Interviewer: The target is a bacterial thioesterase: MSENDWHETKIRVRYKDTDRMGVVYYGNYLTYFEIGRAELMRDLGFPYSAFESDGYSLVVTEANAKYHSNVGYDTLVTVRTKIIDLRLVRVSFKYEIVDEQYGLLVSGYTVHACINSNSKPMRIPPELRKIMEENLLCAGFYE

The starting minibinder is: MSEEEDEKLAEEIFKASVRILEKDKNIEIKKARVLVEAIGDKLFIAIRVRYLRKDENGENVPYKRDEDYELTREEAKKLLEELKKQ

Predicted starting complex, target first:
């Protein structure tokens, strides 16, 4: 039985993303992770912009990146994103950033905690959890 | 307290909660699940039980029991002791 599918987002590397060596400054790959994650959440029907009106946020508590190769200005890269671990309060995402010619550039993950408007931990809202469970292809806990 | 200890405490609470239902001869448990996650000094515990209960006509009627807790470890231990009394 296969894993859930990668979500894919295309990003054109901009000059401002590069460092003096002519390649993407390593910290900016975390921004690429964020872009991919945001587009995945939008496609699931839960854009990050709606979280504040719903009274919660998903905040990053941990980020990991492994750098296999790099690319320069004007390269078109693909950010692959998927949900990999869904708990009561926390959820994790896995990433791969790939280039057609050079293959895997960066891999990694982020861990997020759901917090309320007072910045206190809270359960991932049931409607969001349900969508995430469906994306993970797992049996629903609330059923 | 370690992650293992938190999971054991949640499992004990879960077993005690389900045992109360199992004492009733008219109840048949169909599904029971527990999740726990520790964040700081709090345990988030979710218990979901689906069961059938015979009504006055002897027919099985479906019921849900959903328990959601956000407790300190001390409060969770007190909850366990209270459930064991039942």

Designer: All structures and binding effects here are predictions, and experiments might show something different.

Interviewer: The first design is A46I+R48P. On binder strand 2, Ala46 touches target Leu88 and Phe141, and Arg48 lies against target Phe141 and Tyr142. What happens?

Designer: The pair is predicted to be strongly damaging. Ile46 adds target Tyr142, but Pro48 only grazes Phe141, and binder Arg33 loses its hydrogen bonds to the target backbone. Proline may distort the strand, or isoleucine may crowd the site.

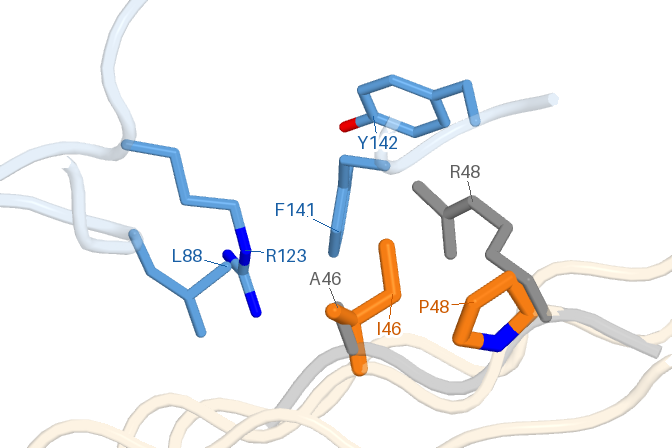
A46I+R48P near target Leu88, Phe141 and Tyr142, with old side chains gray, new ones orange and target residues blue. Each close-up shows one of several predicted models, with close polar atoms joined by dashes; some don't hold up in repeat predictions, and the text doesn't count them.

Interviewer: What about R48G alone, replacing that arginine against target Phe141 and Tyr142?

Designer: This is predicted to be advantageous and becomes the baseline. Gly48 hardly meets the target, but binder Asp66 now touches target Tyr142, and binder Asp68 hydrogen-bonds to it. Removing the long side chain probably lets the tyrosine settle closer.

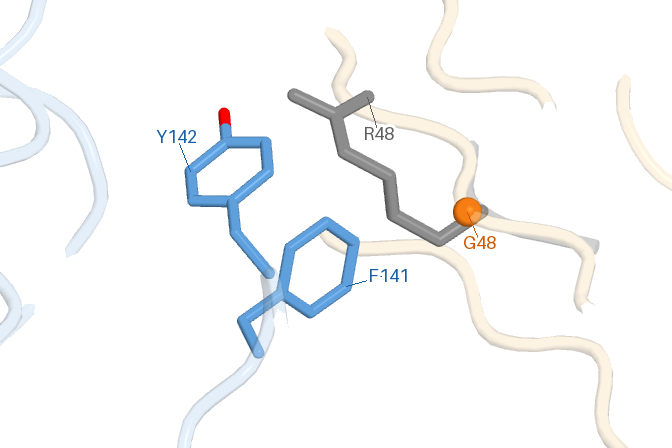
R48G beside target Phe141 and Tyr142.

Interviewer: And R33N+L35K, on strand 1? Binder Arg33 bonds to the target's Gly140 backbone and touches Phe141, while binder Leu35 contacts target Leu88 and Phe141.

Designer: Together they are predicted to be damaging. The packing partners remain, but the Gly140 bond goes, as does binder Arg50's bond to target Glu143. Lysine's charge may also suit this nonpolar patch poorly.

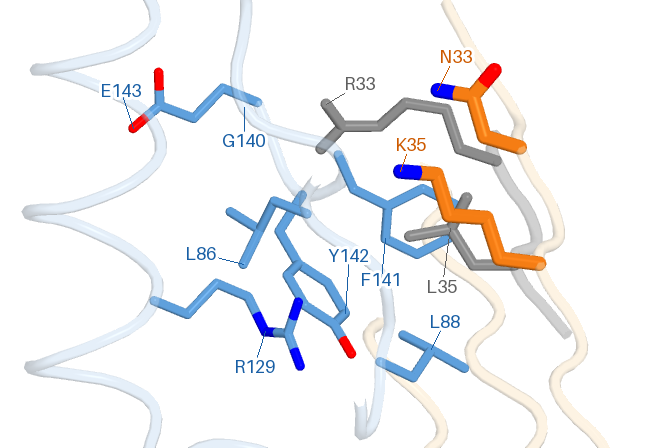
R33N+L35K with target Leu88, Gly140 and Phe141.

Interviewer: How does K31Q+R50M fare? Binder Lys31 skims target Glu143, while Arg50 rests against it and hydrogen-bonds to the target backbone at Tyr142 and Glu143.

Designer: It is predicted to be damaging. Neither new residue holds a steady contact, the binder shifts, and packing around target Phe141 falls away. Methionine's side chain cannot donate hydrogen bonds, which may release the target's tail.

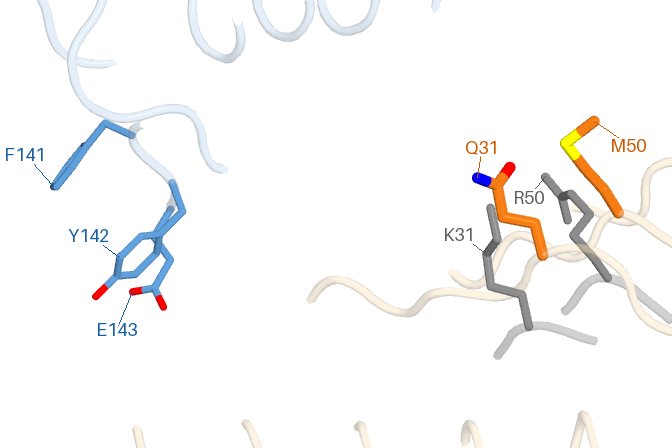
K31Q+R50M near target Phe141, Tyr142 and Glu143.

Interviewer: Next is I39Y+K64F. Binder Ile39 sits against target Val89, Arg90 and Pro121, and Lys64, on strand 3, brushes target Tyr142.

Designer: That design is predicted to be severely damaging. Tyr39 adds target Ala113, while Phe64 finds no stable partner. Binder Leu35 and Ala46 lose target Phe141, so perhaps the added bulk displaces the sheet.

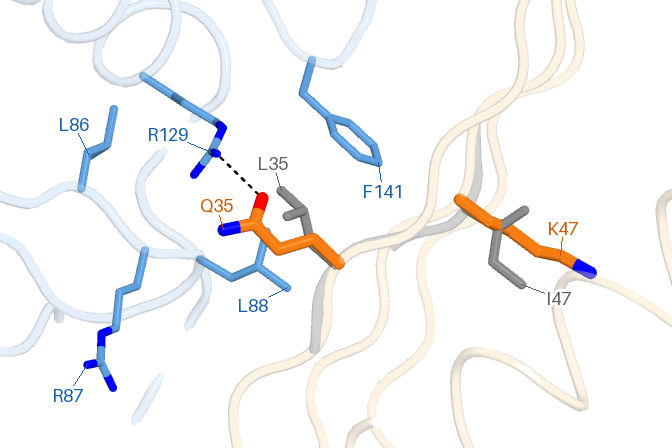
L35Q+I47K is shown near target Leu88, Arg129 and Phe141.

Interviewer: Taking the order precisely, L35Q+I47K comes just before that pair, on the same baseline. Binder Leu35 contacts target Leu88 and Phe141, and Ile47 scarcely reaches Phe141. What is its effect?

Designer: It is predicted to be damaging. Gln35 keeps both neighbors and bonds to target Arg129, Lys47 stays peripheral, and binder Arg50 loses its bond to target Glu143. The new polar contact may not repay the loss of leucine's nonpolar surface. I39Y+K64F costs Arg50 its other backbone bond, to target Tyr142, and neither pair is kept.

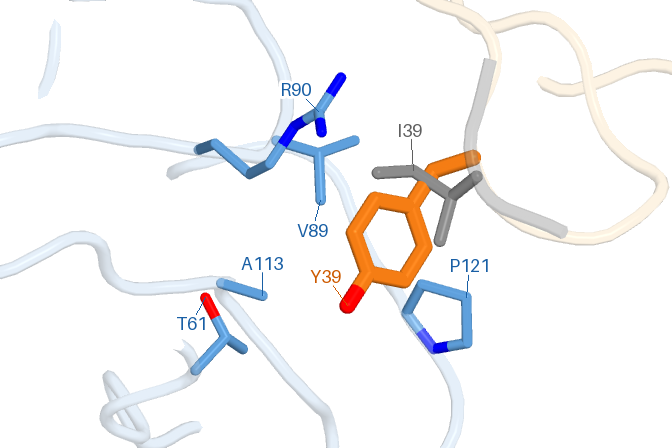
I39Y among target Val89, Arg90, Ala113 and Pro121.

Interviewer: What about R33V+D68Y? Binder Arg33 contacts target Gly140 and Phe141. Asp68, on strand 3, forms a salt bridge with target Arg123 and bonds to Tyr142.

Designer: These changes are predicted to be advantageous and join R48G in the baseline. Tyr68 lies against target Arg123 and bonds to its backbone. Val33 keeps target Phe141, and binder Lys31 takes over the Gly140 bond. Valine's preference for strands and tyrosine's broad ring could both contribute.

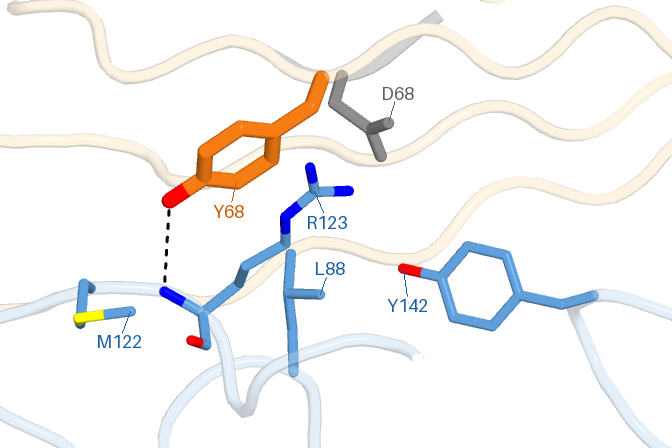
D68Y beside target Met122, Arg123 and Tyr142.

Interviewer: And E37D+A46K? Binder Glu37, on strand 1, bonds to the target backbone at Leu88, Val89 and Arg90, and pairs with Arg90's charge. Ala46 touches target Leu88 and Phe141.

Designer: The combination is predicted to be strongly damaging. No reliable bound arrangement emerges, so contacts cannot tell us which change is responsible.

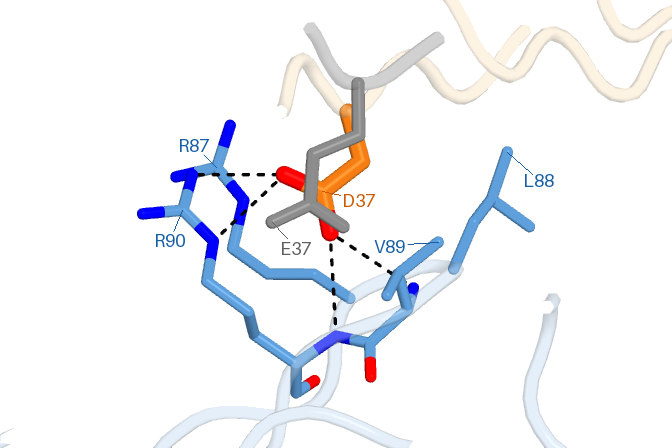
E37D at the target loop from Arg87 to Arg90.

Interviewer: Then K31Y+L35F. Binder Lys31 bonds to target Gly140, and Leu35 spans target Leu88 and Phe141.

Designer: This is predicted to be highly damaging. Tyr31 has no lasting contact, Phe35 keeps only target Leu88, and binder Val33 and Ala46 also lose Phe141. The rings may leave the target's tail too little room.

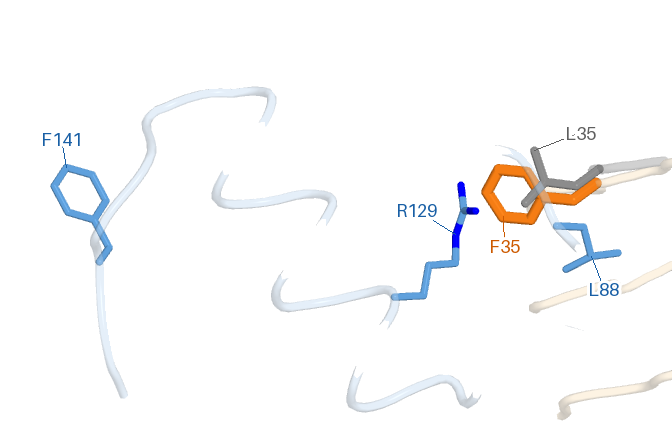
L35F near target Leu88, Arg129 and Phe141.

Interviewer: What does E37D do alone, shortening the glutamate that holds the target's Leu88 to Arg90 loop?

Designer: It is predicted to be tolerated, with essentially no change, so the baseline keeps Glu37. Asp37 retains the salt bridge and the backbone bonds to target Val89 and Arg90. That points to Lys46 as the likely problem in the earlier pair.

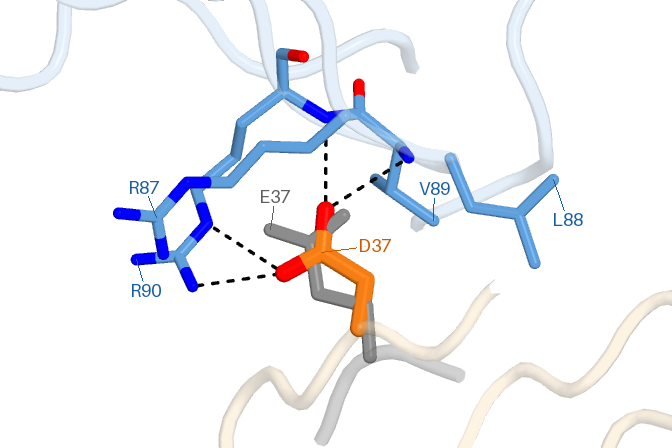
E37D with target Arg87, Leu88, Val89 and Arg90.

Interviewer: And E37Q, against the same loop?

Designer: Glutamine is predicted to be severely damaging, leaving no dependable binding position. Since it matches glutamate's length while the shorter aspartate suffices, the negative charge appears to be what matters.

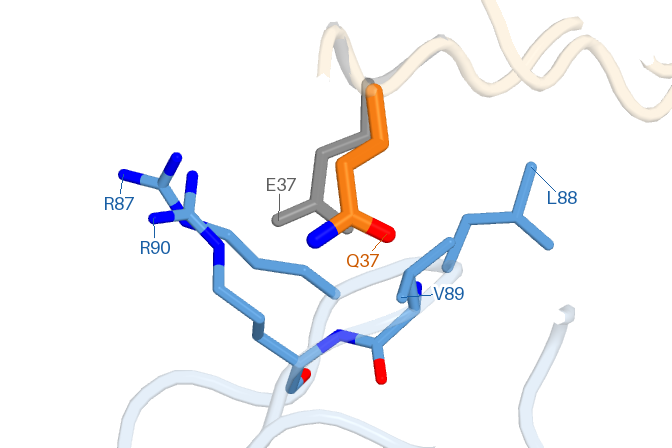
E37Q laid onto the baseline's pose, beside target Arg87 to Arg90.

Interviewer: How about K31E+L35M, where binder Lys31 holds target Gly140 and Leu35 meets target Leu88 and Phe141?

Designer: The pair is predicted to be very damaging. Glu31 makes no steady contact, Met35 trades target Phe141 for Arg129, and binder Arg50 loses its backbone bonds. A negative charge may repel the target's acidic end, though methionine could share the blame.

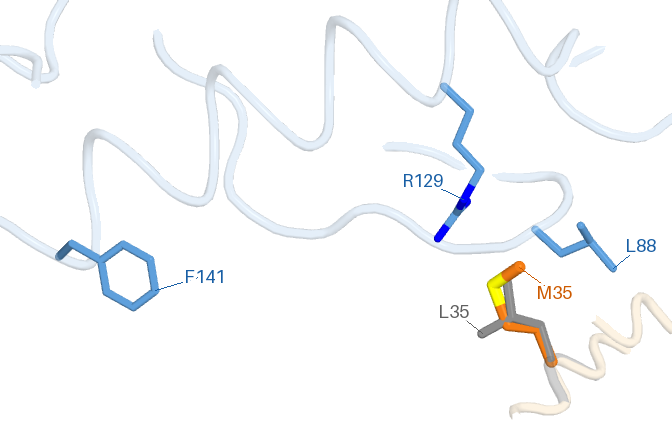
L35M among target Leu88, Arg129 and Phe141.

Interviewer: What of R50E? Binder Arg50 bonds to the backbone of target Tyr142 and Glu143.

Designer: Reversing that charge is predicted to be damaging. Glu50 disengages, and contacts with target Gly140 and Phe141 go too. As with methionine here, losing arginine's hydrogen-bond donors probably loosens the tail.

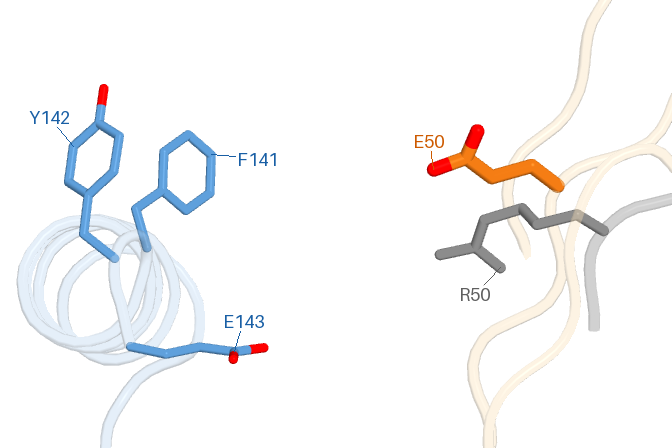
R50E near target Phe141, Tyr142 and Glu143.

Interviewer: And K31M, replacing the lysine bonded to target Gly140?

Designer: It is predicted to be damaging. Met31 merely grazes target Phe141, and binder Arg50 loses its bond to target Tyr142, although binder Lys64 gains one to Glu143. Lysine's amino group likely helps position the tail.

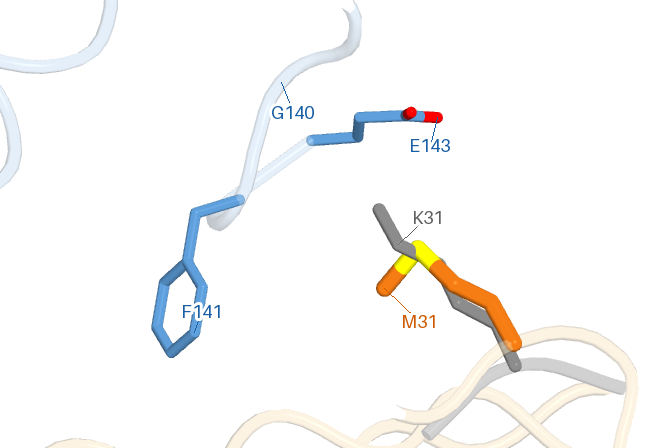
K31M with target Gly140, Phe141 and Glu143.

Interviewer: What happens with I39V, where isoleucine meets target Val89, Arg90 and Pro121?

Designer: Valine is predicted to be tolerated, leaving things about level, so Ile39 stays. Val39 keeps target Val89 and Pro121, and a new backbone bond from binder Ala38 to target Arg90 may offset the lost packing.

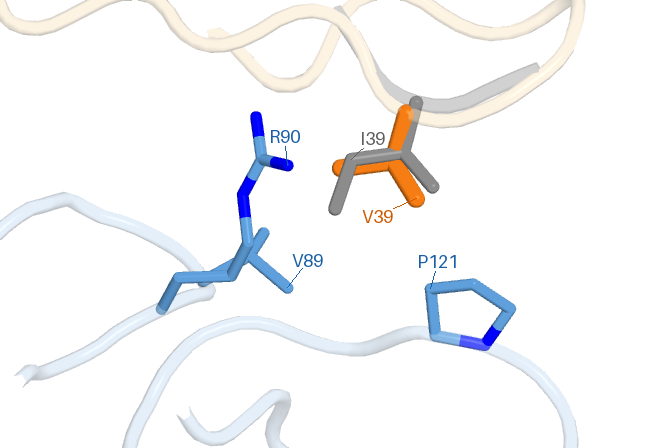
I39V beside target Val89, Arg90 and Pro121.

Interviewer: And A46W, at the alanine against target Leu88 and Phe141?

Designer: Tryptophan is predicted to be strongly damaging. It adds target Tyr142, but binder Leu35 loses both its partners and binder Lys31 loses its Gly140 bond. The large ring probably wedges the surfaces apart.

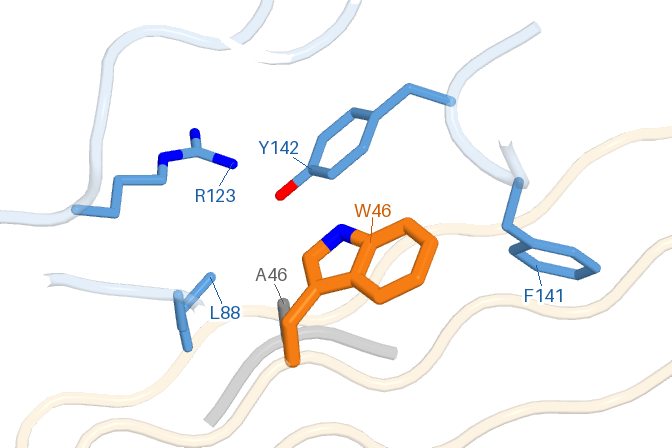
A46W among target Leu88, Phe141 and Tyr142.

Interviewer: Which design is best overall?

Designer: R33V+R48G+D68Y, which has a confidently modelled interface and is predicted to bind better than the start: MSEEEDEKLAEEIFKASVRILEKDKNIEIKKAVVLVEAIGDKLFIAIGVRYLRKDENGENVPYKRDEYYELTREEAKKLLEELKKQ

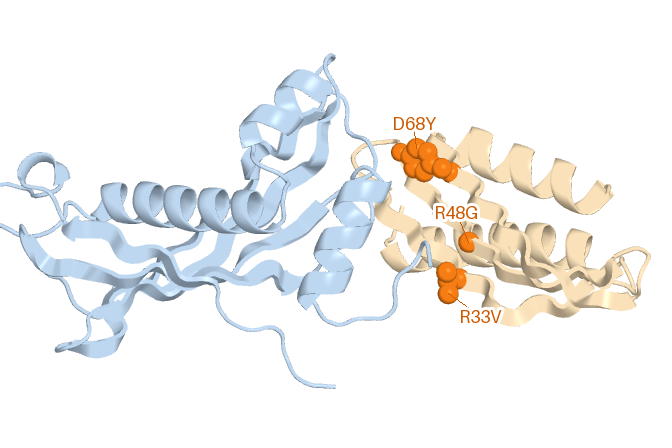
The whole final complex, with the target pale blue, the binder pale orange and changed side chains as orange spheres.

Interviewer: So what does this target want from a binder?

Designer: The predictions favor an acid at binder position 37 for the target's Leu88 to Arg90 loop, with isoleucine or valine at 39 and Phe44 against target Val89 and Pro121. Around target Leu88 and Phe141, they favor binder Leu35 and a small Ala46. Binder Lys31 and Arg50 hold the backbone of the target's tail, while Gly48 seems to give it room. Binder Val33 and Tyr68 are favored as a pair, meeting target Phe141 and Arg123.

They argue against neutralizing position 37, adding bulk at 46, or removing the positive side chains at 31 and 50. Every design replacing Leu35 is also predicted to bind worse, though each carries a second change.